# Antibody variants against a Vibrio DUF3293 protein

The target is a DUF3293 domain-containing protein from Vibrio.

Target sequence: MNIDSQLWAAYSDPYFRFSDEYSCDSFAIITAWNPSSHLLPKDENKRKNQQLSQEINHNYSVEVLVGDKTFSWVEESFAVEMSESHAIWLARKFGQNAIYFVEGEMLYLISCLEDNTKLALGDWRIRCR

Starting antibody Fv, with heavy (HC) and light (LC) chains each numbered sequentially: VH: QVQLQESGPGLVKPSETLSLTCTVSGFPLRYKSMHWVRQAPGKGLEWLGVINNRRKPYYNTPFTSRLTISVDTSKNQFSLKLSSVTAADTAVYYCARFDFFTLAHWGQGTLVTVSS VL: EIVLTQSPDFQSVTPKEKVTITCRASQSVSIFLHWYQQKPDQSPKLLIKHVSSLESGIPSRFSGSGSGTDFTLTINSLEAEDAATYYCQQLDKGLITFGQGTKLEIK

Here is the predicted structure of the unmutated complex.
Amino acid sequence: MNIDSQLWAAYSDPYFRFSDEYSCDSFAIITAWNPSSHLLPKDENKRKNQQLSQEINHNYSVEVLVGDKTFSWVEESFAVEMSESHAIWLARKFGQNAIYFVEGEMLYLISCLEDNTKLALGDWRIRCR
Amino acid sequence: QVQLQESGPGLVKPSETLSLTCTVSGFPLRYKSMHWVRQAPGKGLEWLGVINNRRKPYYNTPFTSRLTISVDTSKNQFSLKLSSVTAADTAVYYCARFDFFTLAHWGQGTLVTVSS
Amino acid sequence: EIVLTQSPDFQSVTPKEKVTITCRASQSVSIFLHWYQQKPDQSPKLLIKHVSSLESGIPSRFSGSGSGTDFTLTINSLEAEDAATYYCQQLDKGLITFGQGTKLEIK
């Protein structure tokens, strides 16, 4: 199963707004909003993210908005210190099609589907707003 | 259900230290940022500071020399100490929980009066 | 430091009118501008996140618009229960700033 090409293209141009300073050599950016890229009511997205927050409450994390360049759409997400494999497992638990992962300075878009696609997107910091 | 409750003395003498506690329930505290905001009678909201999810405090500039914000996660409590108070520090003091760039949950507030 | 300046400071309003409140930031805050309502003797209540996203349970007569430095809160068909003070808020690098407030009273 592959991620839809239009969704993948949108995922490939992310921008980030961190709510606080975050300093970590490798971390994931994950959300529980809109599983399978299906829009949900705001209350349901809030509940799903509360569940995700409980799963990561022992990890070094910060709240981050992920969106397009103008933030005309956004998803409330978490930057979390976690291994890539654990992040993929957790994202699948919450029905997510993809995650972001930062290793050193490099940002990756990683499919959580069985296609094992991992795309390098360059330096994550140039996408921060 | 998320609940926040401020507690502390209603009256503090000038030059003394104002100490407040915010007791929280309905969510795990360990990785949540908590803020303090005050409101002098008839005035607007004034942000005092935050203790973030890594227990690092940030204070509004006028308060950096007098304000201490701390957390005790084992007791589900956040605390504020404001030293060397004057009548200008008379206000309702609120604790509030951060949620994605905003303060979505507020306590009821507690009035602290600074008077001889 | 980012300063938020609201206008007007005070407005006397009639029920069913359209009411507009503005907030101007001293520097661009992009879409990271939020609105609160505070009724007399109550804690502030979050109304709108990120310019235009209504918080759960907030009536649809409230709306928000703007970007960059100029933002607007609109109440279409004001109700008596909307008499309150309204604050805009931004957050940058963990630091919060509120506007000075706009008080609405019913005529």

All structures here are computed, and each edit's effect is inferred from how a structure prediction model rates the interface, not from measurement.

1. What does LC Ser56→Lys do? Predicted binding is reduced, so the starting design remains the baseline, the best design so far. The serine, in CDR-L2, hydrogen bonds to Asp43 in a target helix. Lysine might seem a natural partner for aspartate, but the model cannot place this variant with confidence. The spot may suit a short polar side chain better than a long, flexible one.

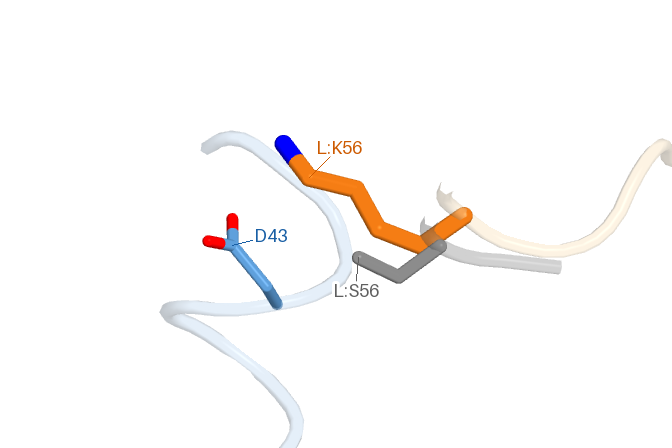
LC Ser56→Lys beside target Asp43, with the old side chain in gray, the new one in orange and the target in blue. Each close-up shows one of several predicted models, with close polar atoms joined by dashes; the description keeps to bonds found in a majority of the models.

2. How do HC Tyr58→Asn and HC Phe101→Tyr fare together? The pair is predicted to be strongly deleterious and is dropped. HC Tyr58, in CDR-H2, only grazes target Asp20 and Glu21, while HC Phe101, in CDR-H3, nestles against target Arg17, Phe18, Ser19 and Leu65. The variant has no reliable pose to inspect. An added hydroxyl in that snug site is a plausible cause, though either edit could be responsible.

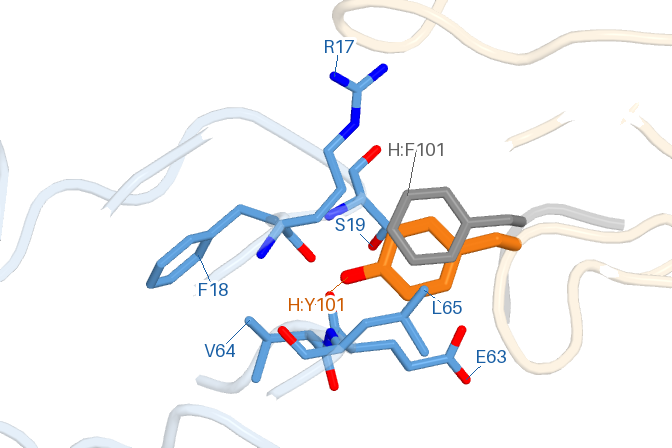
HC Phe101→Tyr, laid onto the earlier design's pose, near target Arg17, Phe18, Ser19 and Leu65.

3. What happens with HC Phe100→Trp? Predicted binding is essentially unchanged, and the baseline stays. This CDR-H3 phenylalanine lies across target strand residues Glu63, Glu76, Ser77 and Phe78, and its backbone hydrogen bonds to Glu63. Tryptophan loses the bond but covers the same residues. Elsewhere, HC Lys32 gains a salt bridge to target Glu63, and HC Tyr31 shifts from target Asn57 and His58 toward Tyr60. The surface appears to accept a larger ring without rewarding it.

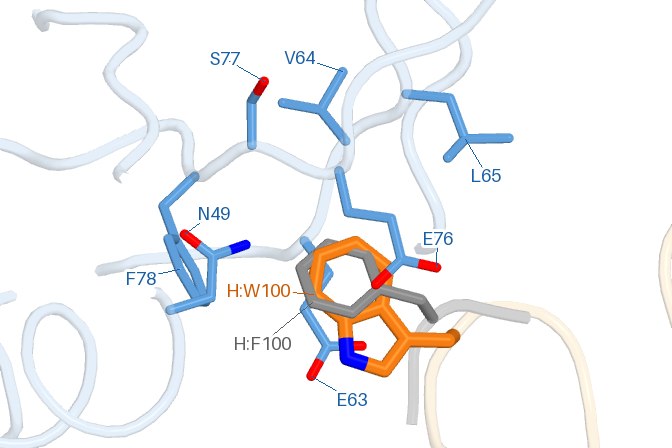
HC Phe100→Trp with target Glu63, Glu76, Ser77 and Phe78.

4. What is the effect of LC Leu91→Lys? Predicted binding is improved, and this variant becomes the baseline. The CDR-L3 leucine rests against target Ser19 and makes a backbone hydrogen bond to target Arg17. Lysine trades these for a hydrogen bond to the Ser19 backbone. That target loop also carries Asp20 and Glu21, so a positive charge probably suits it. The heavy chain adjusts too, with HC Ser33 replacing HC Asn52 as a partner for target Asp20.

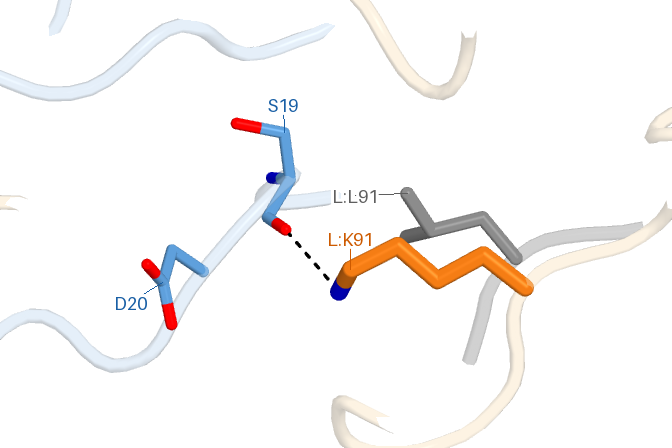
LC Leu91→Lys next to target Ser19 and Asp20.

5. What comes of pairing HC Phe100→Val with LC Phe32→Trp? The variant is far less likely to bind, by the model, and neither edit is kept. Valine is much smaller than the ring that spans the target strands, while tryptophan adds bulk where CDR-L1 meets target Arg17, Leu65 and Phe71. No dependable complex emerges, and this pair cannot separate lost packing from possible crowding.

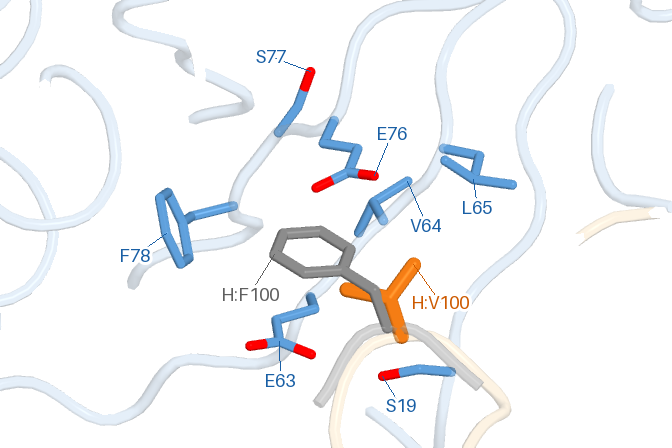
HC Phe100→Val facing target Glu63, Leu65, Glu76 and Phe78.

6. How does HC Asp99→Asn with HC Phe100→Tyr compare? It is far inferior by the score, so the baseline holds. Asparagine removes a negative charge close to target Glu63, which looks helpful on paper, and HC Arg97 gains a salt bridge to that glutamate. Tyrosine still lies on the strands and hydrogen bonds to the backbone of target Ser77, but it loses the Phe78 contact and the backbone bond to Glu63. Its hydroxyl may displace the ring, or HC Asp99 may matter in a way the contacts do not show.

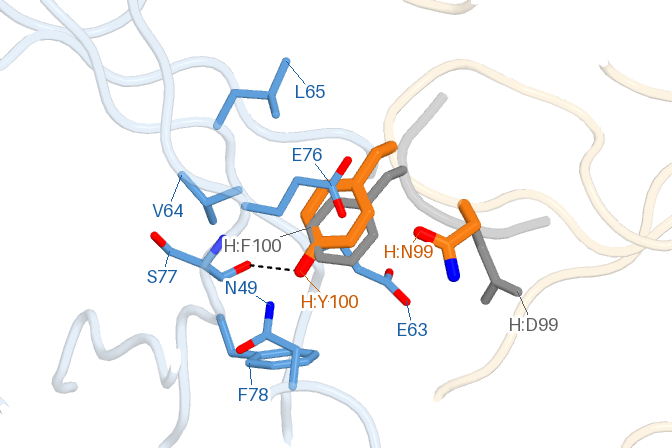
HC Asp99→Asn and HC Phe100→Tyr with target Glu63, Ser77 and Phe78.

7. What about HC Asn53→Tyr plus LC Ser30→Glu? The combination is predicted to be beneficial, and both edits join the baseline. In CDR-H2, asparagine offers a hydrogen bond to the backbone of target Ser61. Tyrosine instead bonds to the backbone of target Glu21 and settles against Asp20, Tyr60, Ser61 and Val62. In CDR-L1, a serine with no consistent partner becomes a glutamate that forms salt bridges with target Arg17 and Arg129. Both changes look useful, but their shares of the gain are unknown.

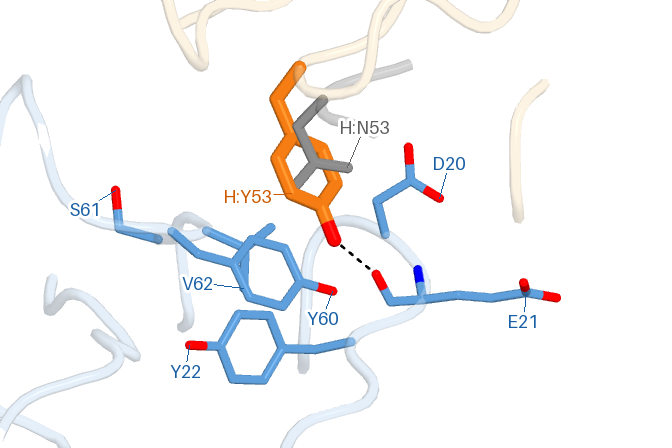
HC Asn53→Tyr among target Asp20, Glu21, Tyr60, Ser61 and Val62.

8. What follows from HC Tyr53→Pro and HC Phe100→Val? Predicted binding is sharply reduced, and the variant is set aside. Proline cannot supply the tyrosine's broad ring or its hydroxyl, and it constrains the loop backbone. Valine replaces a ring that now covers target Glu63 to Leu65 and Glu76 to Phe78. The model finds no convincing arrangement, and either loss could be the reason.

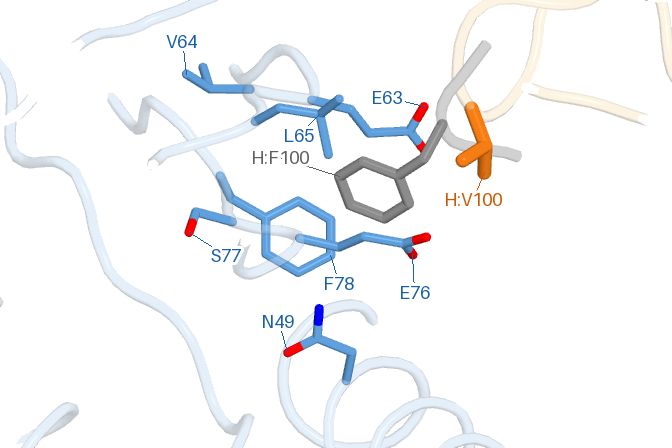
HC Phe100→Val near target Glu63, Val64, Leu65 and Phe78.

9. What does HC Phe100→Val do alone? It is predicted to be strongly deleterious, and phenylalanine stays. The pose is again uncertain, this time with only one edit to blame. Valine is hydrophobic, but its short, branched side chain probably cannot reach across both target strands. This edit could by itself account for variants 5 and 8, so those say little about LC Trp32 or HC Pro53.

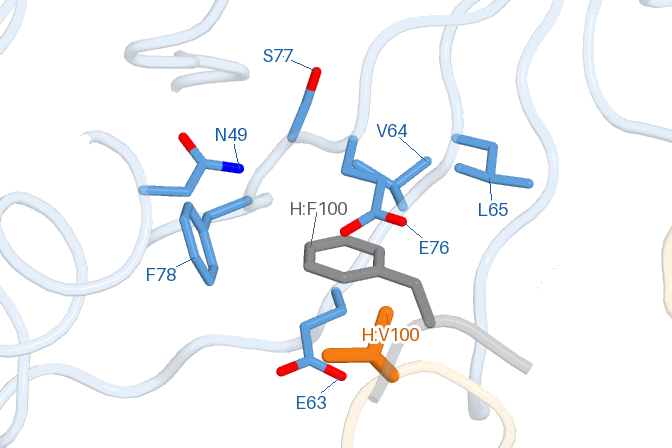
HC Phe100→Val opposite target Glu63 to Leu65 and Glu76 to Phe78.

10. How does the model respond to HC Phe98→Arg? It rates the variant more likely to bind, making this the new baseline. The CDR-H3 phenylalanine leans on target Ser19 and Glu63, polar neighbors for a nonpolar ring. Arginine hydrogen bonds to the backbone of target Ser19 and forms a salt bridge with Asp20, although HC Lys32 loses its bond to target Ser53. As with LC Lys91, a positively charged hydrogen bond donor seems to match this acidic loop.

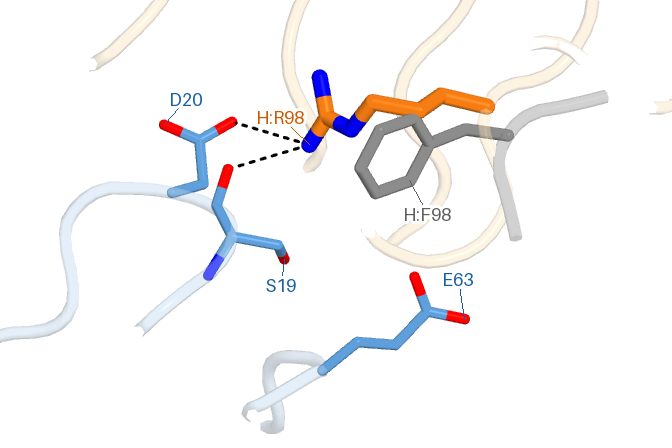
HC Phe98→Arg with target Ser19, Asp20 and Glu63.

11. Where do HC Arg54→Leu and LC Leu54→Asp leave the design? It is superior by the score, and both edits carry forward. In CDR-H2, arginine lies against target Tyr60, whereas leucine contacts target Glu21. The CDR-L2 position hydrogen bonds to target Lys42 through its backbone both before and after, though aspartate may add some attraction to that lysine. The salt bridge from LC Glu30 to target Arg129, which comes and goes between predictions, also returns. These modest shifts do not clearly explain the gain or assign it to one edit.

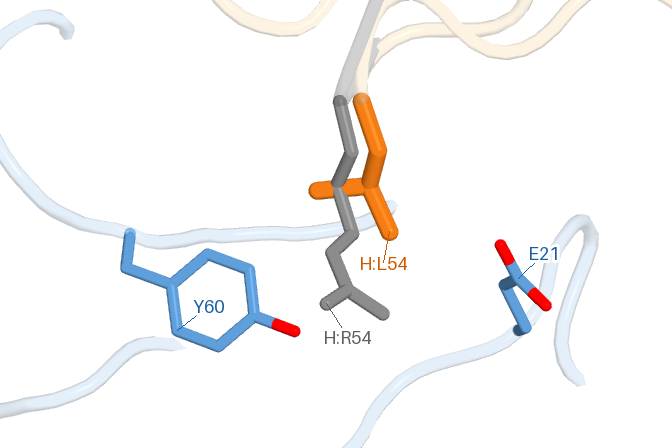
HC Arg54→Leu beside target Glu21 and Tyr60.

12. What is the result of LC Phe32→Asp? The edit is predicted to be about neutral and is not adopted. Phenylalanine touches target Arg17, Leu65 and Phe71, while aspartate only brushes Arg17. Neighboring LC Ile31 picks up a contact with that arginine, which, along with the added negative charge, may offset the lost packing. A ring can look well seated and still be replaceable.

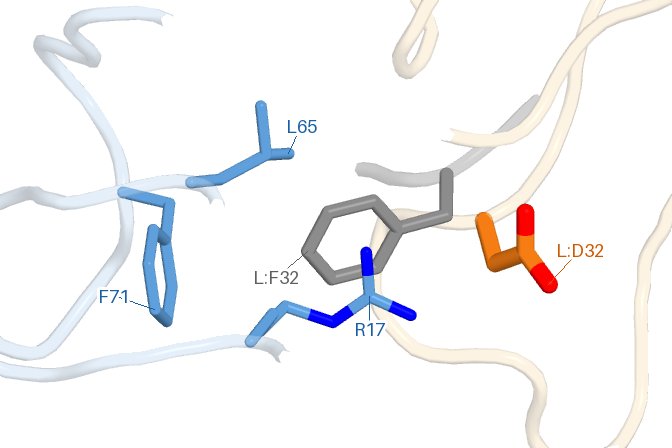
LC Phe32→Asp with target Arg17, Leu65 and Phe71.

13. How do HC Arg98→Asp and HC Phe100→Val behave in combination? Predicted binding is greatly reduced, leaving the baseline as it is. Aspartate puts a negative charge where arginine pairs with target Asp20, so repulsion is plausible. However, there is no trustworthy pose, and valine alone already causes a large drop, so the cost of the charge reversal is unknown.

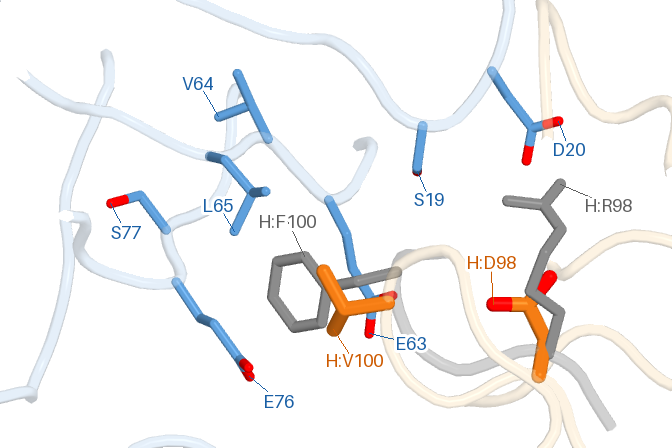
HC Arg98→Asp and HC Phe100→Val near target Ser19, Asp20, Glu63 and Glu76.

14. What happens when HC Arg30→Gly accompanies HC Phe100→Leu? The variant is much less likely to bind, by the model, and is not kept. The CDR-H1 arginine rests on target His58 and hydrogen bonds to its side chain and backbone, whereas glycine makes only a glancing contact with target Asn57. HC Tyr31 also loses its hold on target Asn59 and Tyr60. Leucine keeps the backbone bond to target Glu63 and much of the packing, but no longer reaches Ser77 or Phe78. Both sites give up contacts, and both may contribute.

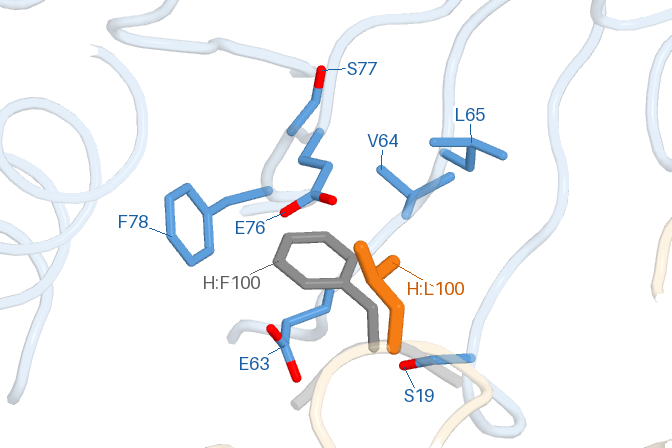
HC Phe100→Leu with target Glu63, Glu76, Ser77 and Phe78.

The best design overall is variant 11, whose predicted binding is greatly improved over the start, with a confidently modelled interface. It carries HC Asn53→Tyr, HC Arg54→Leu, HC Phe98→Arg, LC Ser30→Glu, LC Leu54→Asp and LC Leu91→Lys.

Final sequence: VH: QVQLQESGPGLVKPSETLSLTCTVSGFPLRYKSMHWVRQAPGKGLEWLGVINYLRKPYYNTPFTSRLTISVDTSKNQFSLKLSSVTAADTAVYYCARRDFFTLAHWGQGTLVTVSS VL: EIVLTQSPDFQSVTPKEKVTITCRASQSVEIFLHWYQQKPDQSPKLLIKHVSSDESGIPSRFSGSGSGTDFTLTINSLEAEDAATYYCQQKDKGLITFGQGTKLEIK

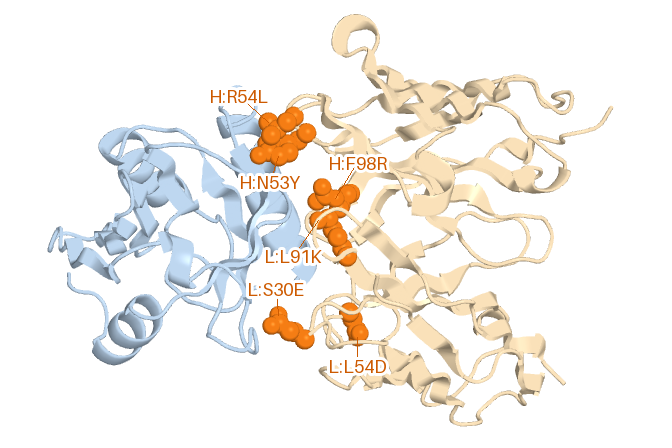
The whole final complex, with the target in pale blue, the binder in pale orange and side chains that differ from the start as orange spheres.

The predictions favor a large aromatic side chain at HC position 100, spanning the target strands from Glu63 to Phe78. Phenylalanine and tryptophan serve about equally, and valine is the clearest thing to avoid. Tyrosine and leucine both lose target Phe78 and fare badly, though each appears only alongside another edit. HC Phe101 and HC Arg30 look worth keeping, with the same caveat.

Around that center, the predictions favor matching the target's charges. HC Arg98 and LC Lys91 each help individually at the acidic loop around target Ser19 and Asp20. Paired edits support an aromatic hydrogen bond donor at HC position 53 with an acid at LC position 30, facing target Arg17 and Arg129. They also support HC Leu54 with LC Asp54, for less obvious reasons. LC position 32 can give up its ring for aspartate at little predicted cost. Charge matching has limits, however: beside target Asp43, the model prefers a small serine to lysine at LC position 56.